# Mutating a nanobody against an Orientia tsutsugamushi integrase

The target was an integrase from Orientia tsutsugamushi, possibly a single domain of it.

Target sequence: MPVKVFKFTQSALNEIKVPTKEEKIIKCRDIIERNLLWIISYTGFRRFYLGINIGGIYYKIKIGDSPDLTVAKARKKREEA

Starting nanobody, numbered sequentially like the target: QVQLVESGGGLVQAGGSLRLSCAASGFTVRTGLMRWYRQAPGKEREWVAAIVPRSDTTYYADSVKGRFTISRDNAKNTVYLQMNSLKPEDTAVYYCNVVLYDDFWRSYEYWGQGTQVTVSA

Here is the predicted structure of the unmutated complex.
Amino acid sequence: MPVKVFKFTQSALNEIKVPTKEEKIIKCRDIIERNLLWIISYTGFRRFYLGINIGGIYYKIKIGDSPDLTVAKARKKREEA
Amino acid sequence: QVQLVESGGGLVQAGGSLRLSCAASGFTVRTGLMRWYRQAPGKEREWVAAIVPRSDTTYYADSVKGRFTISRDNAKNTVYLQMNSLKPEDTAVYYCNVVLYDDFWRSYEYWGQGTQVTVSA
Repeated sequence: MPVKVFKFTQSALNEIKVPTKEEKIIKCRDIIERNLLWIISYTGFRRFYLGINIGGIYYKIKIGDSPDLTVAKARKKREEA
Repeated sequence: QVQLVESGGGLVQAGGSLRLSCAASGFTVRTGLMRWYRQAPGKEREWVAAIVPRSDTTYYADSVKGRFTISRDNAKNTVYLQMNSLKPEDTAVYYCNVVLYDDFWRSYEYWGQGTQVTVSA
């Protein structure tokens, strides 16, 4: 399933429809912070992750749940990680 | 190997216009997240504009919205930044940037060397 790429805002994320059970998840990437991911599942989980390459190995690290963790804070957590 | 080469910078009076070019090699500009950044002396590098891979969708920083336009010419493998109604605060080194994706989970970032834009009052 293609990854959606757009500028993350609270309103843009709120407009992403919950995927069907057949679709399972929708993956989104921020155009500002390239390592910031947001994933919504058919069960309704909305989560921010960092994608980090270390030594040629890719890691996907959960940094918080949306909307409790805002876009602005998620971008700042990337700086701390 | 990925290369980005900016050109078109220079000195211009406030209210004037410039068009920056970013010639790309080693990848197809249509497939990259193409971005422009700028850095003024003593300030952090800031994002200016982006054009989404495989799409005509564009995004702009609030400070340039309505004045700057990012575009892509796939035949020339080149990205442009048309800068209109320039202000002294637009003075900076402008950088072309690309983010490439190889399997949706991995991303790679490349930078050009930059081109100086100076806007005089």

Nothing here was measured: all structures and effects on binding were computed.

## Trial 1: Ala50Phe and Phe104Tyr

The nanobody's Ala50, in CDR2, grazed target Ile31, while Phe104, in CDR3, had no stable contact. The pair was likely a major setback for predicted binding. No reliable pose emerged, so the starting design remained the incumbent. A ring may have been too bulky at position 50, though neither mutation was tested alone.

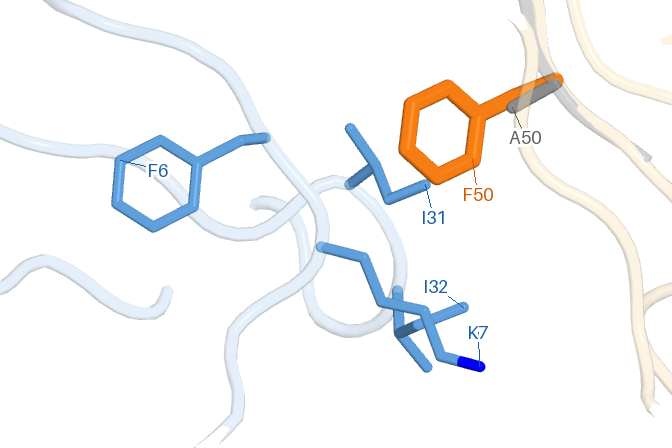
Ala50Phe overlaid on the earlier pose near target Ile31 and Ile32, with the old side chain gray, the new one orange and target residues blue. Each close-up shows one of several predicted models, with close polar atoms joined by dashes; the text counts only contacts that most of the models share.

## Trial 2: Arg35Leu and Tyr101Asn

In CDR1, Arg35 hydrogen-bonded to the backbone of target Ile31 and Ile32; in CDR3, Tyr101 lay against target Arg29. The computed binding call was a large loss, with no dependable pose. Leucine's side chain cannot donate hydrogen bonds and asparagine offers little packing surface, so either could have been responsible.

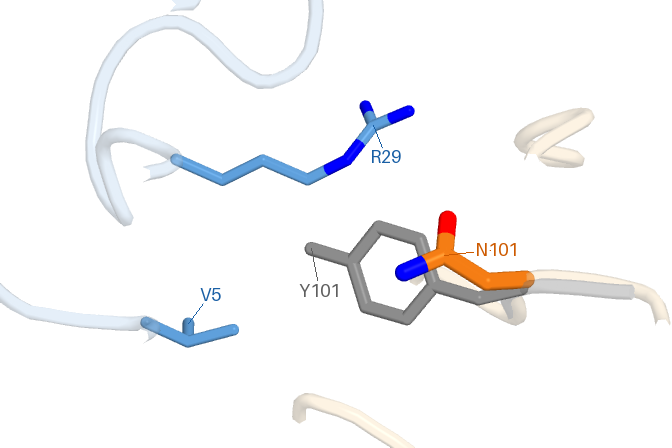
Tyr101Asn overlaid on the earlier pose near target Val5 and Arg29.

## Trial 3: Phe104Arg

Only Phe104 changed, a residue still without a steady partner on the target. Swapping in arginine was predicted to leave a much weaker binder. The complex could not be modelled confidently, perhaps because a positive charge was unwelcome near target Arg29.

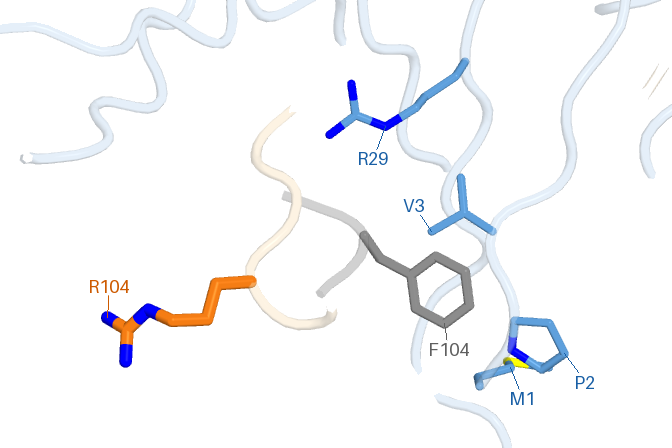
Phe104Arg overlaid on the earlier pose near target Val3 and Arg29.

## Trial 4: Tyr59Leu and Arg106Asp

The nanobody's Tyr59, in CDR2, packed against target Phe6, Lys7 and Ile31, and its CDR3 Arg106 against target Tyr58. The models marked this pair as a severe setback and found no convincing pose. Both replacements were smaller and may have given up packing.

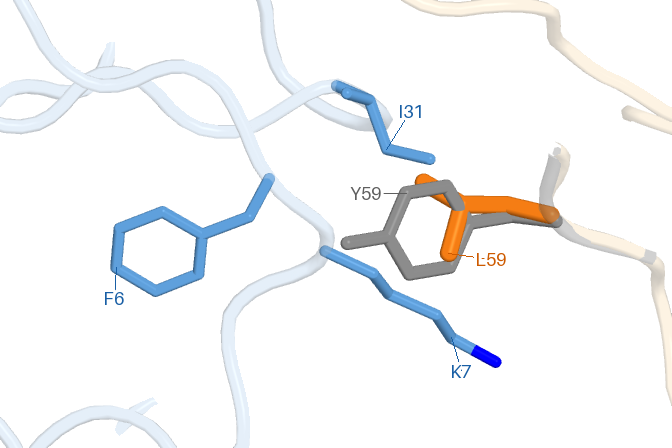
Tyr59Leu overlaid on the earlier pose near target Phe6, Lys7 and Ile31.

## Trial 5: Trp105Asp

Trp105, in CDR3, rested on target Lys27, Leu37, Ile39, Tyr58 and Lys60, and its backbone hydrogen-bonded to Arg29 and Tyr58. The prediction for aspartate was a heavy loss of binding, without a credible pose. A small, charged side chain probably could not cover the greasy strand surface that the indole had occupied.

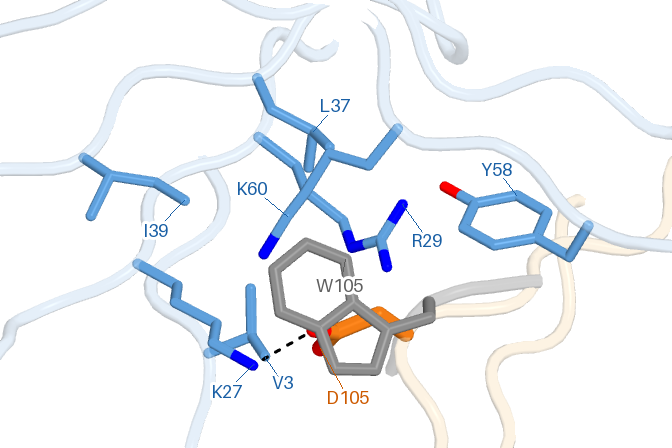
Trp105Asp with target Lys27, Leu37, Ile39, Tyr58 and Lys60.

## Trial 6: Phe104Leu and Tyr108Pro

Phe104 had no lasting contact, and Tyr108, also in CDR3, only brushed target Arg34. Introducing both mutations was expected to weaken binding greatly. No trustworthy pose resulted. Proline may have distorted the loop, or the ring at 104 may have mattered more than its contacts suggested.

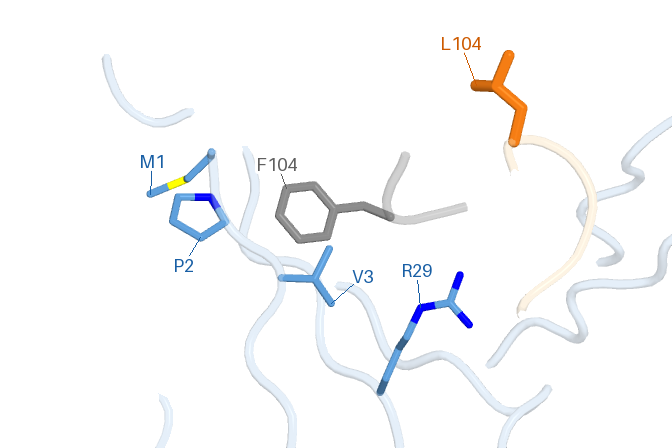
Phe104Leu overlaid on the earlier pose near target Val3 and Arg29.

## Trial 7: Arg30Asn and Arg54Gly

Neither Arg30 in CDR1 nor Arg54 in CDR2 touched the target consistently. The pair was a predicted improvement and became the incumbent.

The new residues made no steady contacts either, but CDR3 shifted: Phe104 now packed on target Lys27, Cys28 and Arg29, while Trp105 let go of Lys27 and its backbone bond to Arg29. Shedding two positive charges may have suited this basic target, although no direct contact explained the gain.

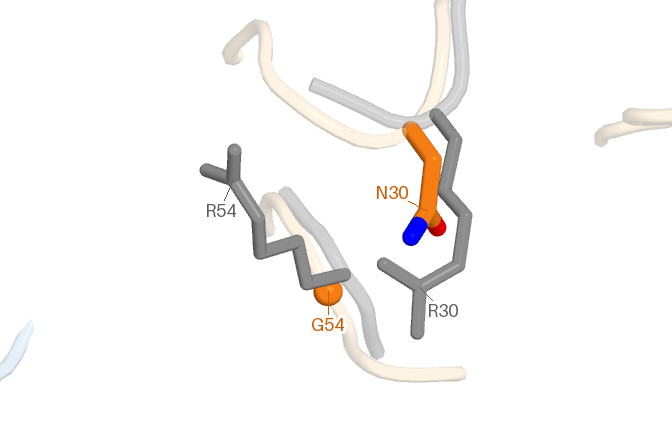
Arg30Asn and Arg54Gly, with no target residue close enough to be drawn.

## Trial 8: Phe104Ile and Ser107Thr

Phe104 now covered target Val3, Lys27, Cys28, Arg29, Leu37 and Ile39. Ser107, in CDR3, hydrogen-bonded to target Arg29 and Arg34. The computed call was a loss.

Ile104 kept a backbone bond to Arg29 but packed only on Lys27, while Thr107 bonded to target Arg34 and Asn35. The shrunken hydrophobic contact was a plausible cause, though threonine may have contributed.

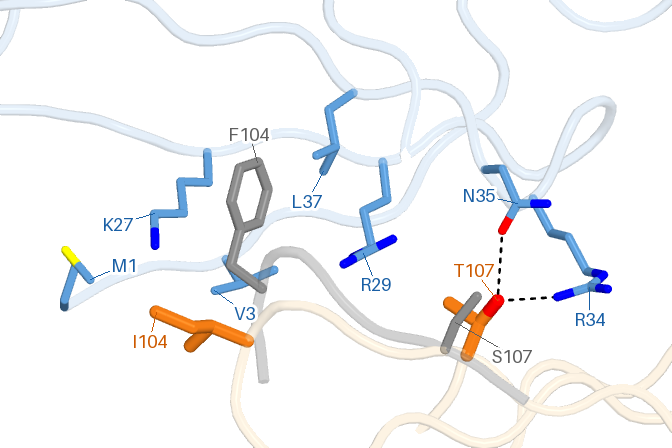
Phe104Ile and Ser107Thr with target Lys27, Arg29, Arg34 and Asn35.

## Trial 9: Leu33Gly and Phe104Tyr

Leu33, in CDR1, leaned on target Ile31, and Phe104 filled the patch around target Leu37 and Ile39. These substitutions gave a far weaker binder in the models, with no settled pose. Glycine removed a hydrophobic side chain, and tyrosine brought a hydroxyl to an oily site; their effects could not be separated.

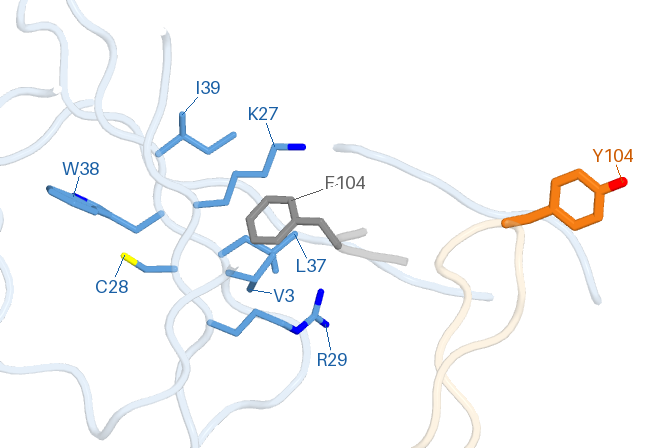
Phe104Tyr overlaid on the earlier pose near target Lys27, Leu37 and Ile39.

## Trial 10: Phe104Trp and Glu109Asp

Phe104 occupied that same patch, and Glu109, in CDR3, formed a salt bridge with target Arg34. The pair was likely an improvement in computed binding, and it replaced the incumbent.

Trp104 packed on target Lys27, Leu37, Ile39 and Lys60, and Asp109 preserved the salt bridge. Trp105 withdrew from Leu37 and Ile39, but its backbone and that of the nanobody's Asp103 gained hydrogen bonds to target Arg29. The larger ring may have seated the loop better, though the shorter acid could share the credit.

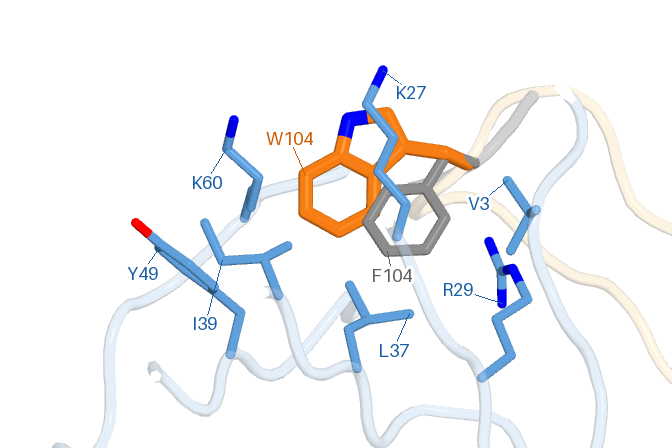
Phe104Trp with target Lys27, Leu37, Ile39 and Lys60.

## Trial 11: Tyr59Lys and Arg106Tyr

The nanobody's Tyr59 still lay on target Phe6, Lys7 and Ile31. Arg106 packed on target Tyr58 and made a backbone bond to Arg29. The predicted verdict was a large loss, and the pose was uncertain. Lysine may have been repelled by target Lys7, but as in trial 4, positions 59 and 106 had changed together.

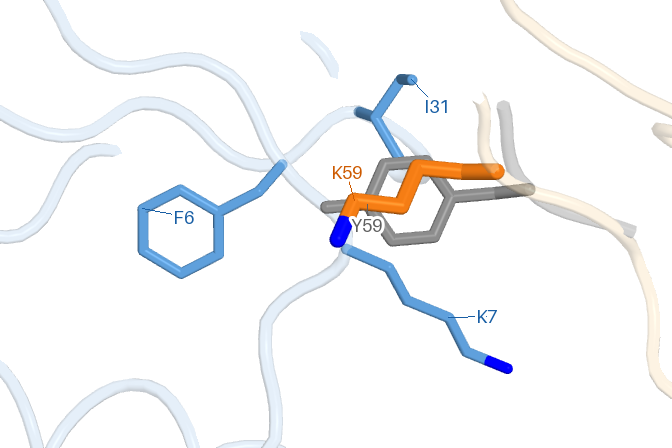
Tyr59Lys with target Phe6, Lys7 and Ile31.

## Trial 12: Asp103Gly and Ser107Asp

In CDR3, Asp103 bonded through its backbone to target Arg29, while Ser107 hydrogen-bonded to target Arg34 and Tyr58. Making both swaps was expected to leave a much poorer binder.

Asp107 formed salt bridges with Arg29 and Arg34, but Gly103 merely skimmed target Val3. The nanobody's Arg35 lost its bonds to the target backbone and ended up near the like-charged Arg34. The new salt bridges apparently could not repay that disruption.

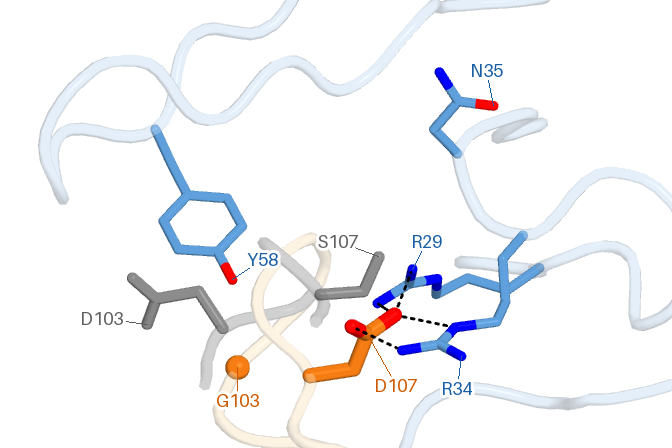
Ser107Asp and Asp103Gly with target Arg29, Arg34 and Tyr58.

## Trial 13: Arg106Lys and Tyr108Thr

Arg106 and Tyr108 both packed against target Tyr58, and Arg106 also had its backbone bond to target Arg29. The pair was a modelled improvement and was carried forward.

Lys106 kept both interactions, Thr108 hydrogen-bonded to Tyr58, and Trp105 gained packing on the target's Tyr58 and Tyr59. Slimmer side chains may have let CDR3 settle closer to this strand.

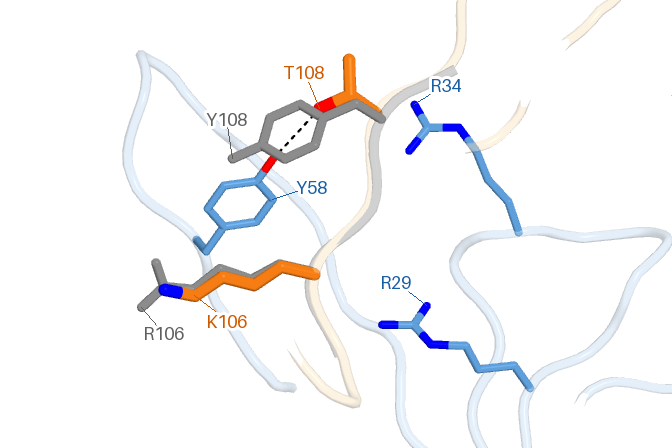
Arg106Lys and Tyr108Thr with target Arg29, Arg34 and Tyr58.

## Trial 14: Asp102Glu

Asp102, in CDR3, had no persistent contact with the target. The computed call for glutamate was a gain, making this variant the incumbent.

Glu102 only grazed target Tyr58, so the benefit was probably indirect. The nanobody's Tyr101 gained a hydrogen bond to the backbone of target Arg34, its Val52 reached target Val5, and Trp104 traded target Lys60 for Val3.

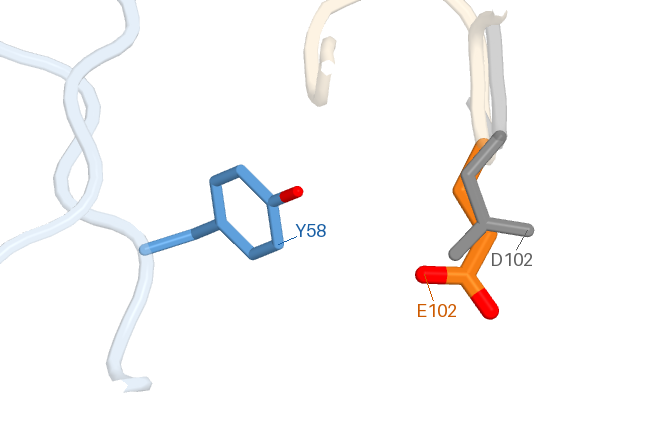
Asp102Glu with target Tyr58.

## Trial 15: Tyr101Lys and Ser107Asp

Tyr101 packed on target Arg29 and bonded to the backbone of Arg34; Ser107 bonded to target Arg34 and Tyr58. Swapping in lysine and aspartate was predicted to weaken binding sharply. No firm pose was found. Lysine put a positive charge between two target arginines, and aspartate may have fitted poorly where serine sat.

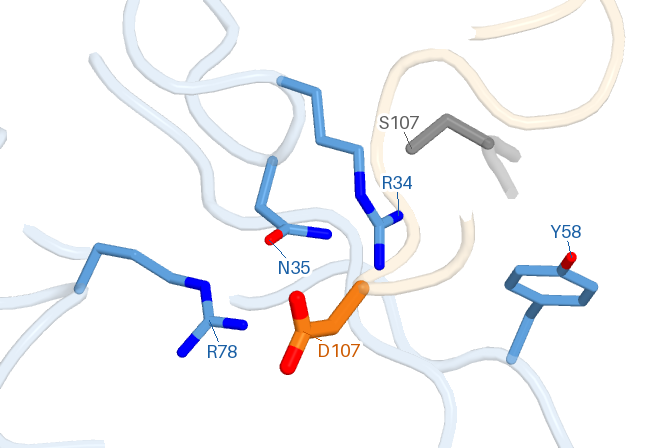
Ser107Asp overlaid on the earlier pose near target Arg34, Asn35 and Tyr58.

## Trial 16: Lys106Arg and Thr108Arg

Lys106 packed on target Tyr58, and Thr108 hydrogen-bonded to it. For predicted binding the pair was likely a wash, and the incumbent stayed.

Arg106 retained the packing, while Arg108 only lightly touched target Arg34 and Tyr58. This suggested that either long basic residue served at 106 and that the hydrogen bond from 108 was dispensable.

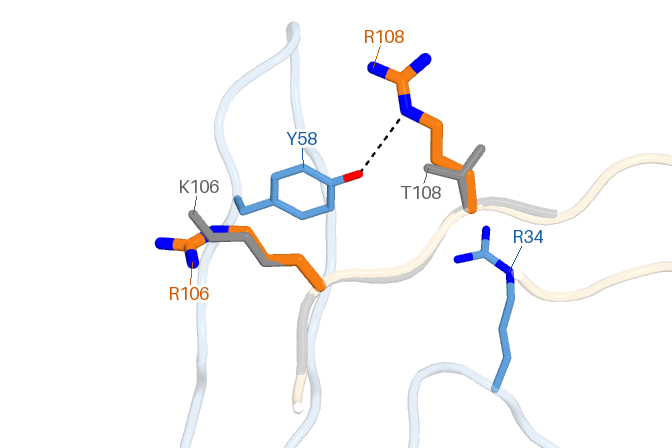
Thr108Arg and Lys106Arg with target Arg34 and Tyr58.

## Trial 17: Arg35Thr

The nanobody's Arg35 held the backbone of target Ile31 and Ile32. The computed result for threonine was a large loss.

Thr35 made no stable contact, and the nanobody's Tyr101 and Asp103 lost their bonds to target Arg34 and Arg29, respectively. Like leucine earlier, threonine probably lacked the reach and hydrogen-bond donors to anchor this target loop.

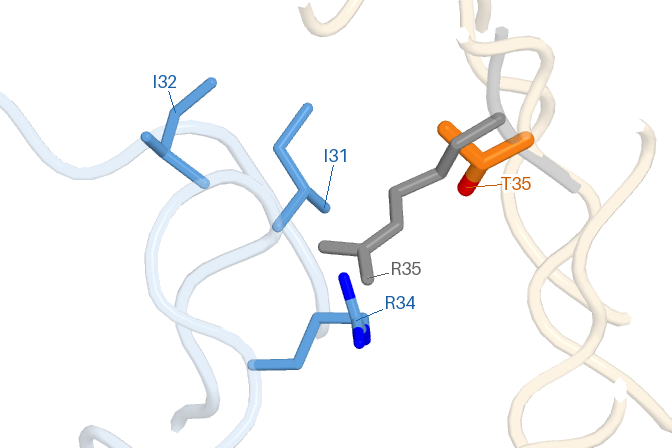
Arg35Thr with target Ile31, Ile32 and Arg34.

## Trial 18: Val99Glu

Val99, in CDR3, packed against target Arg34. Glutamate in its place was expected to make a far weaker binder.

Glu99 formed a salt bridge with target Arg29 and hydrogen bonds to Asn35. However, the nanobody's Arg35 lost its bond to target Ile32, and Tyr101 lost its bond to Arg34. Accommodating the charge seemed to pull the interface out of register.

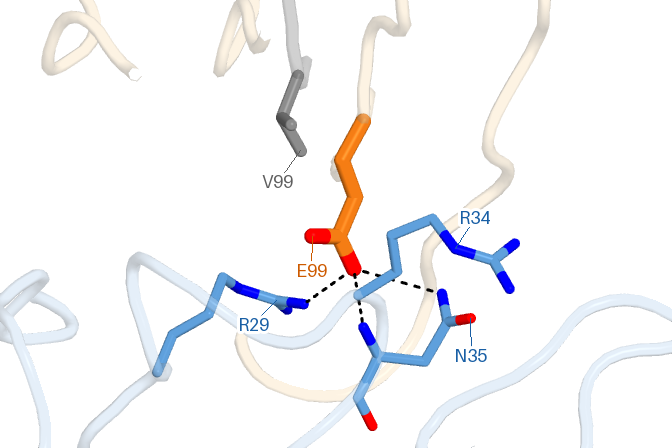
Val99Glu with target Arg29, Arg34 and Asn35.

## The final design

The best design came from trial 14 and carried Arg30Asn, Arg54Gly, Asp102Glu, Phe104Trp, Arg106Lys, Tyr108Thr and Glu109Asp. Its predicted binding was far better than the starting design's, and its interface was modelled with confidence.

Final sequence: QVQLVESGGGLVQAGGSLRLSCAASGFTVNTGLMRWYRQAPGKEREWVAAIVPGSDTTYYADSVKGRFTISRDNAKNTVYLQMNSLKPEDTAVYYCNVVLYEDWWKSTDYWGQGTQVTVSA

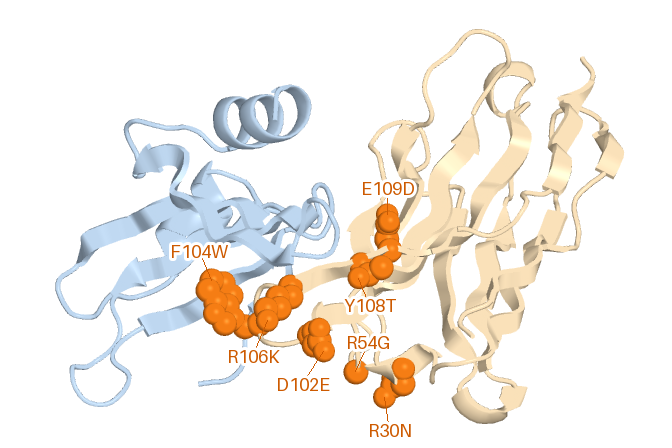
The final complex, with the target pale blue, the nanobody pale orange and side chains that differ from the start as orange spheres.

## What the target wanted

The predictions favored large aromatic side chains at nanobody positions 104 and 105, where two tryptophans covered the target's strands around Leu37, Ile39 and Tyr58. They also favored Arg35 gripping the backbone of target Ile31 and Ile32. Leu33 and the nanobody's Tyr59 packed on Ile31 and seemed worth keeping, though neither was mutated alone.

Around target Arg29 and Arg34, the models preferred a small hydrophobic Val99, an aromatic Tyr101, a compact Ser107 and an acid at 109. Glutamate did better than aspartate at 102, lysine or arginine suited 106, and 108 was fairly permissive. Removing the arginines at 30 and 54 together also helped.

The changes to avoid, by these predictions, were arginine at 104, aspartate at 105, a shorter side chain at 35, and new acids at 99 or probably 107, where salt bridges came with the loss of existing hydrogen bonds.